Student: The target is the RNA polymerase sigma factor sigV from Oscillospiraceae, with this sequence: MTLPEQERERFCQVLHHSRTSLYRLAFSITRNSSDAQEAVAEAVCRAYERYPQLREKEKLPRWLLKITANEARRLCQRRGRTVSLDDLPTEPAIPGRETGDDTLWQAVQTLPQDQREAVVLFYYEDLPTEEIARIVGTSPGAVRVRLSRAREKLRSILKEGDYG

The starting design is a 68-residue minibinder: MKLSFREYYKKAYKEFGDDLTVEKFVEFLKKNYPELSPEKINLYSMIMGLYLFIYEELGIPKSPLVYD

A model of the two together, with the target as the first chain:
Amino acid sequence: MTLPEQERERFCQVLHHSRTSLYRLAFSITRNSSDAQEAVAEAVCRAYERYPQLREKEKLPRWLLKITANEARRLCQRRGRTVSLDDLPTEPAIPGRETGDDTLWQAVQTLPQDQREAVVLFYYEDLPTEEIARIVGTSPGAVRVRLSRAREKLRSILKEGDYG
Amino acid sequence: MKLSFREYYKKAYKEFGDDLTVEKFVEFLKKNYPELSPEKINLYSMIMGLYLFIYEELGIPKSPLVYD
């Protein structure tokens, strides 16, 4: 029922350190800031309720990412929102507050959803392809293909759209 | 019926607008939803802190949960 205080503090610390990562992943799926925030909130609620049953507490950060991706995908399916690559808004849902990441982040938003998820998990979260496959519900081979296609598109976009 | 965090947040935001803080949110929940357990209120306070951090650090408007 109620978590011991020590476990509540651990959950809080992990959540605190994961805040940007959770939102970034959720947004890469929803492309909607309101839906991304909702997905993160629901994921935190679900994770907190299930945390006493997590056998390997050190896996909490990765587990939060998985739950967040699942909640974000669920919201997308329920709401039927889709964004064409050709119709991608020029304004980011996450403003470029972080130094040096804004140009890359903007380019990532132009990718198809499956490629956006893979890029965020691989490059921003530094996860191996096997773990990414578990999080997004596919094979490691499919993840490698998504990353390969994403790199080609990003190389092209960044070469053409060198931003000042 | 049981409300989601988003629904509780929307109701509190309607009352306080941009002046909403974690403390005001917690007091709002205690006053208007006495059926919520202390554990649930504590959880929602953590999520509220996350939301305000995301707004301040990432520049996402406080009202994104209300725009839908």
């Amino acid at each position: 029922m109620t978590l011991p205080e020590q476990e509540r503090e651990r959950f809080c610390q992990v959540l605190h350190h994961s805040r940007t990562s959770l939102y970034r992943l959720a947004f890469s799926i929803t492309r909607n800031s309101s839906d991304a925030q909702e997905a993160v909130a629901e994921a935190v609620c679900r994770a907190y309720e299930r945390y006493p049953q997590l056998r390997e507490k050190e896996k909490l950060p990765r587990w939060l990412l998985k739950i967040t991706a699942n909640e974000a995908r669920r919201l997308c399916q329920r709401r039927g929102r889709t964004v064409s690559l050709d119709d991608l808004p020029t304004e980011p849902a996450i403003p470029g507050r972080e130094t040096g990441d804004d140009t890359l982040w903007q380019a990532v938003q132009t990718l198809p959803q499956d490629q956006r998820e893979a890029v965020v998990l691989f490059y921003y979260e530094d996860l191996p392809t096997e773990e990414i496959a578990r999080i997004v519900g596919t094979s490691p081979g499919a993840v490698r293909v998504r990353l390969s296609r994403a790199r080609e598109k990003l190389r092209s976009i960044l070469k053409e759209g060198d931003y000042g | 019926m049981k409300l989601s965090f988003r629904e509780y947040y929307k109701k509190a935001y309607k009352e306080f607008g941009d002046d909403l803080t974690v403390e005001k949110f917690v007091e709002f929940l205690k006053k208007n939803y006495p059926e919520l357990s202390p554990e649930k209120i504590n959880l929602y306070s953590m999520i509220m802190g996350l939301y305000l951090f995301i707004y301040e650090e990432l520049g996402i408007p406080k009202s994104p949960l209300v725009y839908d």

How does it sit on the target?

Tutor: The structures and every effect on binding are computed judgments from a model, not measurements. The binder lays its third helix across a mostly helical surface. Along that helix, Leu43, Tyr44, Met46 and Ile47 cover a patch formed by the target's Cys12, Ala41, Val44, Cys45 and Tyr48. Further on, binder Leu50 and Phe53 meet target Arg19, Tyr51 meets target Gln37, and Ile54, Leu58 and the loop residue Ile60 gather around target Tyr23.

Near the start of that helix, binder Glu39 hydrogen-bonds to target Tyr48, and Lys40 pairs with target Glu49. From the binder's first helix, Phe5 rests on target Ala41 and Arg6 forms a salt bridge with target Glu38.

Student: Let's call the best design so far the reference, and make each substitution on it. What does I54L do?

Tutor: It is predicted to boost binding, and this design becomes the reference. Leucine keeps the contact with target Tyr23 and also reaches Gln37. It branches further from the backbone than isoleucine, which may suit both the helix and the space between those target residues.

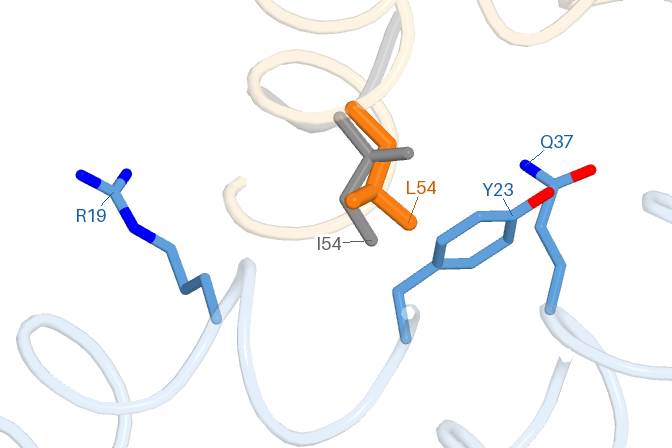
I54L beside target Arg19, Tyr23 and Gln37, with the old side chain in gray, the new one in orange and target residues in blue. Here and below, any dashes link polar atoms that lie close in one sampled model; the text follows the consensus of the predictions, so the two can differ.

Student: What about E57Q, toward the end of the same helix?

Tutor: Predicted binding is about the same, so Glu57 stays. The glutamate has no lasting contact with the target, and glutamine only grazes target Pro95, so the charge seems to matter little here.

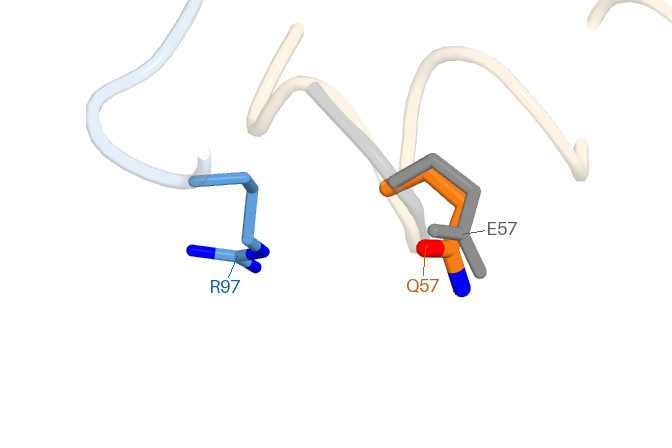
E57Q, shown with target Arg97.

Student: And F53Y?

Tutor: This design is more likely to bind, by the model, and Tyr53 is carried forward. The ring still lies against target Arg19, while the added hydroxyl hydrogen-bonds to target Thr20. Gaining a polar partner without giving up packing is a plausible reason. At the other end of the helix, binder Glu39 also gains hydrogen bonds to the side chain and backbone of target Thr2.

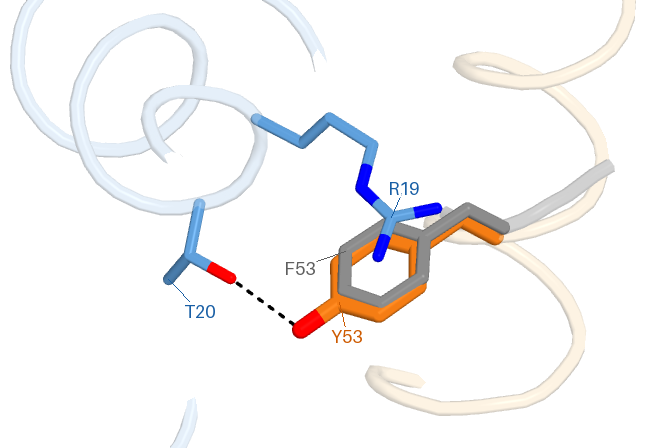
F53Y, with target Arg19 and Thr20.

Student: What happens with Y53E at that same position?

Tutor: It is predicted to diminish binding sharply, so the tyrosine stays. Glutamate still touches target Arg19, forms a salt bridge with it and hydrogen-bonds to target His16. But the Thr20 bond goes, binder Glu39 loses its bonds to the target backbone, and binder Leu50 leaves target Val40, although Met46 and Leu54 gain some packing. Since phenylalanine and tyrosine both fare better in their designs, I infer that a broad ring against Arg19 is worth more than an opposite charge.

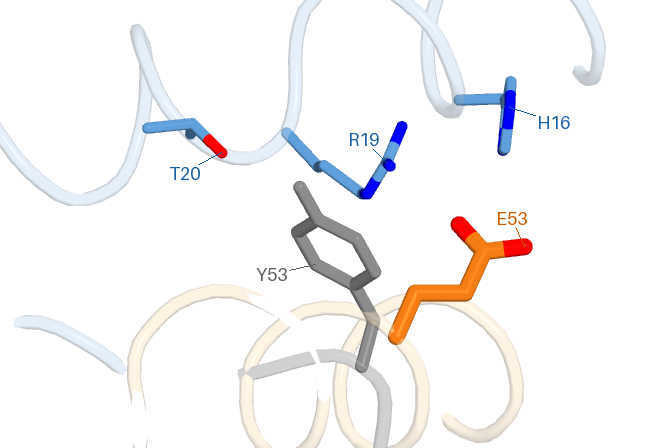
Y53E, with target His16, Arg19 and Thr20.

Student: How does Y67F, in the binder's tail, fare?

Tutor: It is predicted to be harmless but no help, and is not kept. Tyrosine just brushes target Asn32, whereas phenylalanine settles against Ser34. Elsewhere, binder Glu39 loses its bond to the backbone of target Thr2, and Leu58 leaves target Pro95, so gains and losses may cancel.

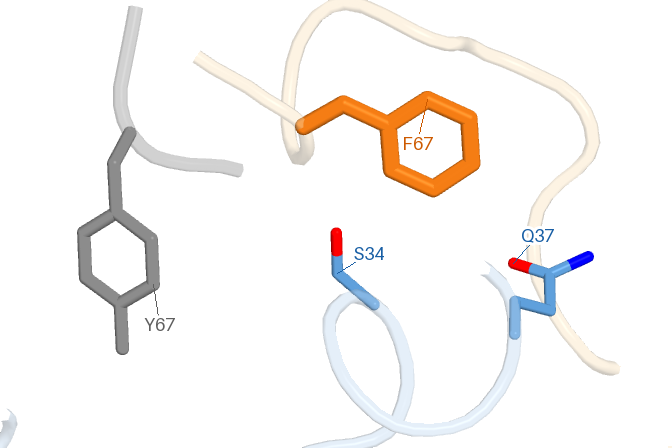
Y67F near target Ser34 and Gln37, with the old binder superimposed on the new pose.

Student: What does E39Q do?

Tutor: The model makes this design far less likely to bind. In the reference, Glu39 hydrogen-bonds to the backbone of target Thr2 and Leu3 and to the side chains of Thr2 and Tyr48. Glutamine loses those bonds and only skims Thr2 and Tyr48. A carboxylate accepts hydrogen bonds at both oxygens, while an amide replaces one with a donor, which probably suits this site poorly despite the similar shape.

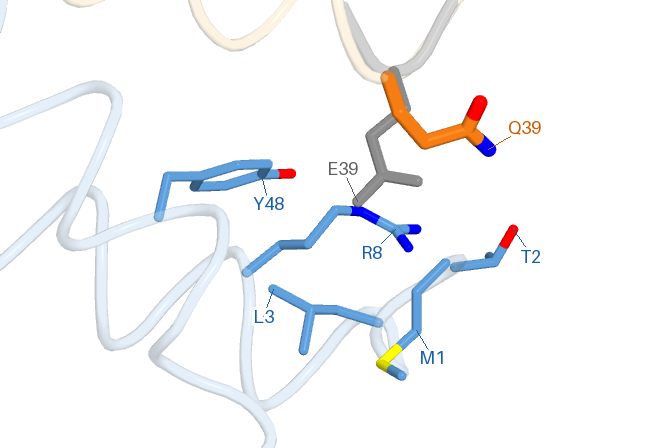
E39Q, with target Met1, Thr2, Leu3, Arg8 and Tyr48.

Student: And M46L, in the middle of the third helix?

Tutor: That substitution is predicted to be harmful. Methionine spans target Cys12 and Tyr48, but leucine keeps only Cys12. Binder Glu39 also loses its bond to target Leu3, and Leu50 its contact with target Leu15. The longer, unbranched side chain seems better able to bridge this patch.

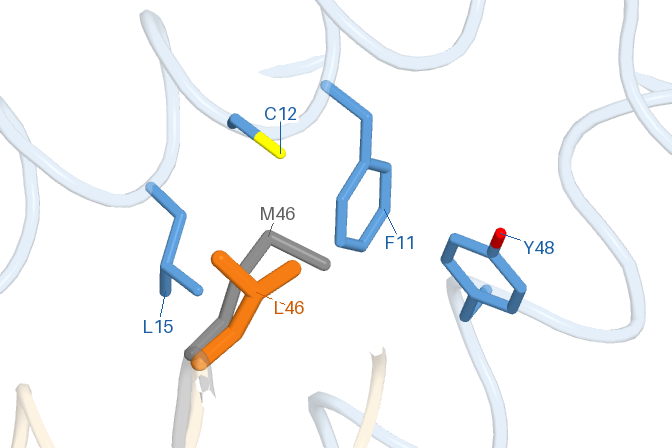
M46L among target Phe11, Cys12, Leu15 and Tyr48.

Student: Back at position 39, what about E39M?

Tutor: It is predicted to diminish binding, so Glu39 remains. Methionine lies against target Met1, Thr2 and Tyr48 but makes none of glutamate's hydrogen bonds. That packing may explain why it costs less than glutamine, which neither bonds nor packs well here.

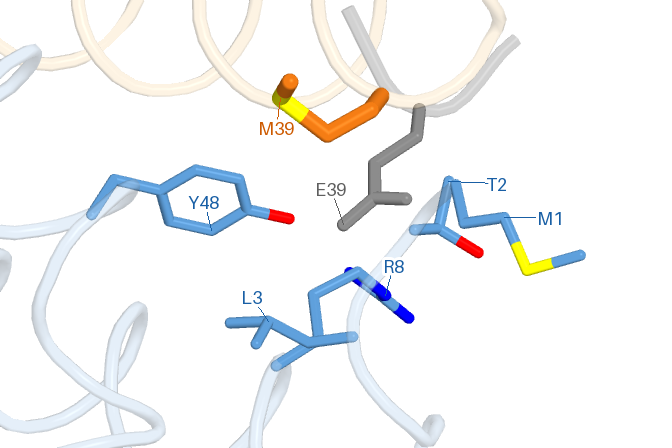
E39M, with target Met1, Thr2, Leu3, Arg8 and Tyr48.

Student: What comes of Y51T?

Tutor: The design is much less likely to bind, by the model. Tyr51 rests on target Gln37 and Ala41 and hydrogen-bonds to the Gln37 backbone, while threonine holds no stable contact. It is presumably too short to cross the gap, and its branching near the backbone is also less favorable in a helix.

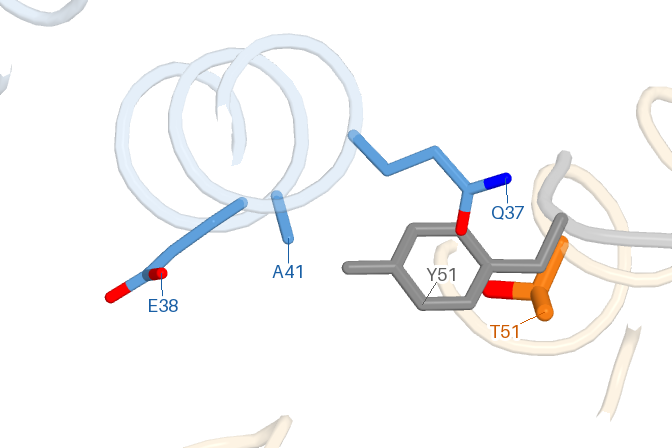
Y51T, with target Gln37, Glu38 and Ala41.

Student: How about P64I, in the tail?

Tutor: It is predicted to be harmful, and the contacts don't explain why. Isoleucine keeps the backbone hydrogen bond to target Ser34 and even adds packing against that residue. Proline restricts the backbone, so it may help to shape the tail.

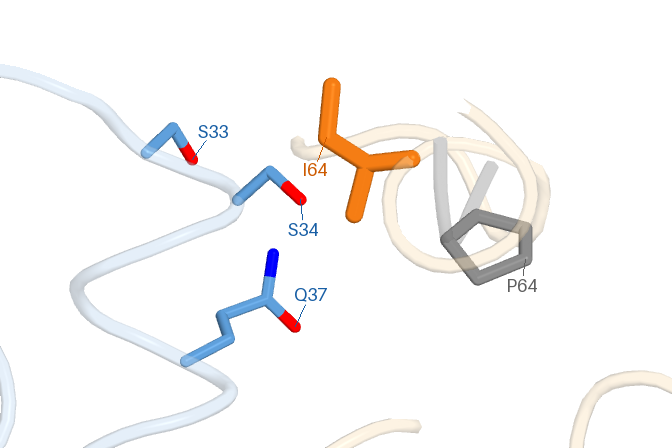
P64I, with target Ser33, Ser34 and Gln37.

Student: And next door, L65Y?

Tutor: This one is predicted to be helpful, so the reference now carries I54L+F53Y+L65Y. Neither leucine nor tyrosine keeps a consistent contact with the target from this loop position, so the gain has no evident explanation at the interface.

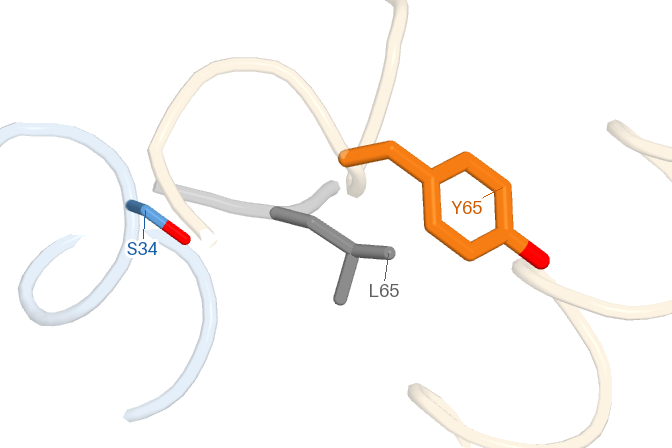
L65Y, shown with target Ser34.

Student: What does N42D do on the third helix?

Tutor: It leaves predicted binding essentially unchanged, and Asn42 stays. Asparagine has no regular partner on the target, whereas aspartate forms a salt bridge with target Arg8. Charged groups give up favorable contact with water to pair, which may be why the bridge brings no net gain.

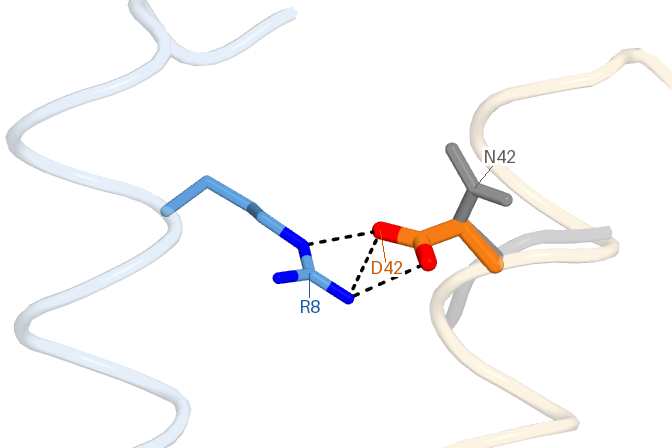
N42D, with target Arg8.

Student: What about P64G?

Tutor: By the model, that design is less likely to bind. In the current reference Pro64 has no persistent target contact, and glycine only grazes target Ser34. Binder Tyr65 gains packing on target Gln37 and Glu38, but Ile60 leaves Gln37, and the hydrogen bonds from Glu39 to target Leu3 and from Tyr53 to target Thr20 disappear. With both isoleucine and glycine faring worse, proline's rigidity is a reasonable guess at what matters.

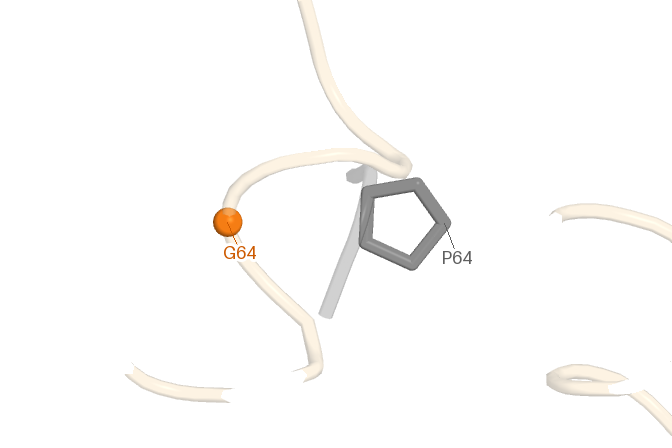
P64G, with the old binder superimposed on the new pose and no target residue near enough to draw.

Student: Over on the first helix, how does F5R fare?

Tutor: It is predicted to be neutral, so Phe5 stays. Arginine gives up the ring's contact with target Ala41, but forms salt bridges with Glu38 and Glu42 and lies against Cys45. Several other contacts shift too, including the loss of binder Arg6's hydrogen bond to target Ser34. It looks like an even trade of nonpolar packing for charge pairing.

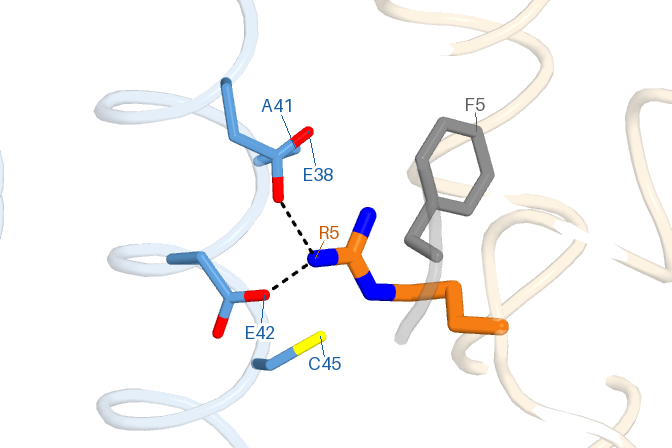
F5R, with target Glu38, Ala41, Glu42 and Cys45.

Student: And its neighbor, R6K?

Tutor: The model sees little difference, and the reference stands. Lysine keeps the packing and salt bridge with target Glu38 and, like arginine, sits near the positive charge of target Arg79. The hydrogen bond to target Ser34 goes, apparently at little cost.

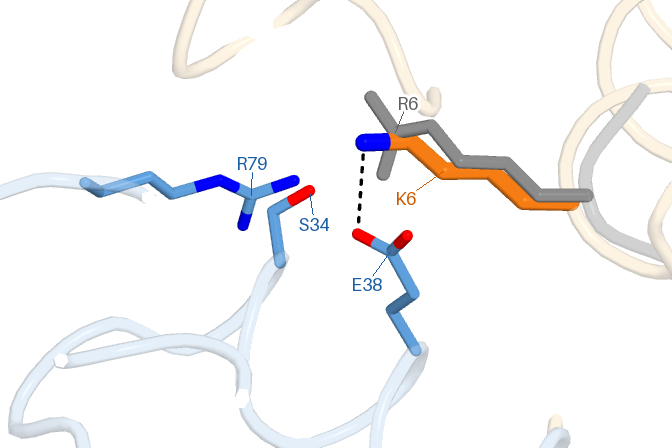
R6K, with target Ser34, Glu38 and Arg79.

Student: What happens with F5M?

Tutor: It is predicted to diminish binding. Methionine loses target Ala41 and only brushes Glu42. Binder Tyr51 also loses its hydrogen bond to target Gln37, and Leu50 and Ile60 shed some packing. Methionine seems to offer neither phenylalanine's fit nor arginine's compensating salt bridges.

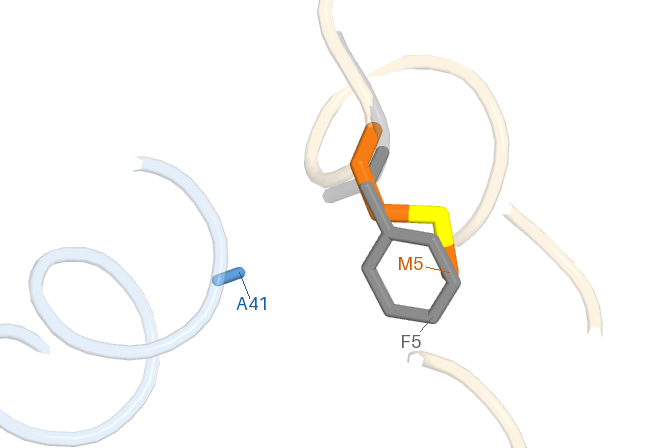
F5M, with target Ala41.

Student: What about G49S, within the third helix?

Tutor: It is predicted to be harmless, with no gain, so Gly49 stays. Neither residue makes a sustained contact with the target, which fits the lack of effect.

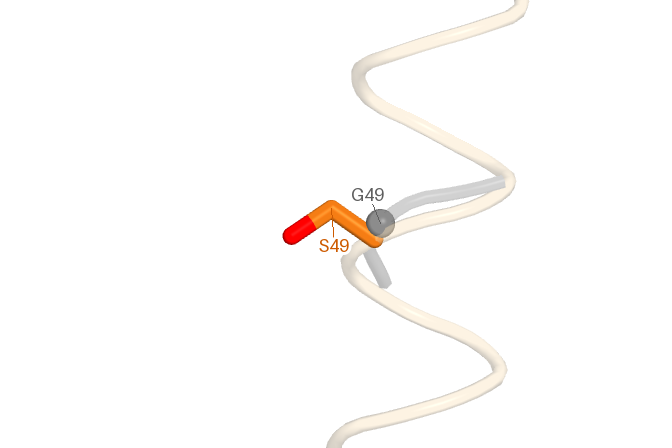
G49S, with no target residue near enough to draw.

Student: And I47M?

Tutor: That is predicted to be very harmful. Ile47 sits against target Ala41 and Val44 in the middle of the interface. With methionine, the model cannot place the binder reliably, so there are no new contacts to interpret. Perhaps this spot needs isoleucine's compact, branched shape.

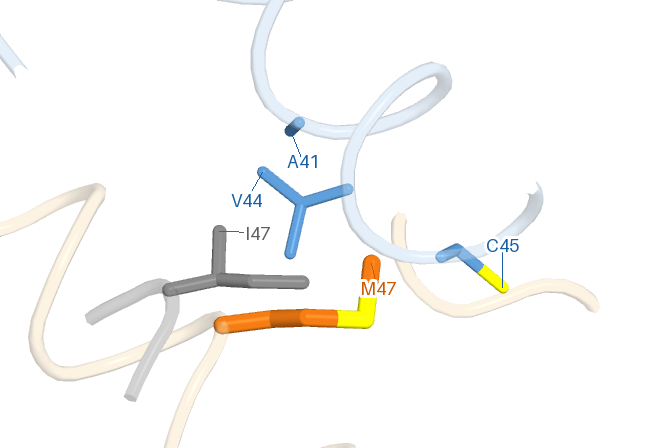
I47M, with target Ala41, Val44 and Cys45.

Student: Which design comes out best overall?

Tutor: The one carrying I54L+F53Y+L65Y. By the model, it is far more likely to bind than the starting design, and its interface is predicted with confidence. Its sequence is: MKLSFREYYKKAYKEFGDDLTVEKFVEFLKKNYPELSPEKINLYSMIMGLYLYLYEELGIPKSPYVYD

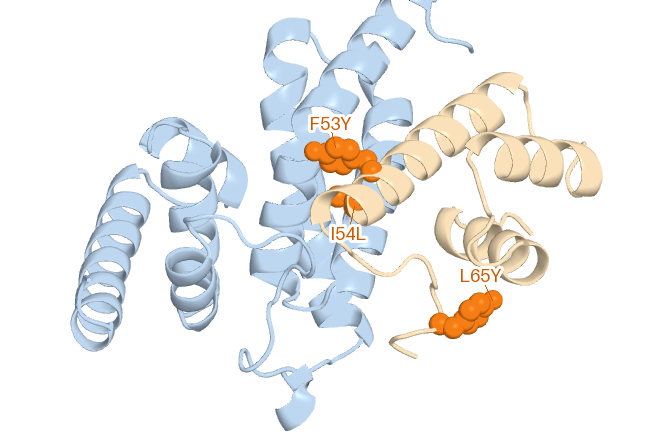
The whole final complex, with the target in pale blue, the binder in pale orange and the side chains that differ from the start as orange spheres.

Student: So what does this target want from a binder?

Tutor: The predictions favor a helix with a closely fitted nonpolar middle and hydrogen bonds on either side. In the middle, they favor isoleucine at 47 against target Ala41 and Val44, and methionine at 46 spanning target Cys12 and Tyr48. Binder Leu43, Tyr44 and Leu50 add packing, though no substitution tests them. On one side, position 39 does best as a glutamate bonding to target Tyr48 and the start of the target chain. On the other, the predictions favor tyrosines at 51 and 53, which both pack and hydrogen-bond, and leucine at 54 against target Tyr23.

Beyond that helix, they favor Pro64 and Tyr65, for reasons the contacts leave open. They accept phenylalanine or arginine at 5 and either arginine or lysine at 6, and are indifferent to the substitutions at 42, 49, 57 and 67. They argue against removing the carboxylate at 39, giving up the rings at 51 and 53, or replacing the proline. They also warn against treating nonpolar side chains as interchangeable at 5, 46 and 47, or expecting a new salt bridge alone to help.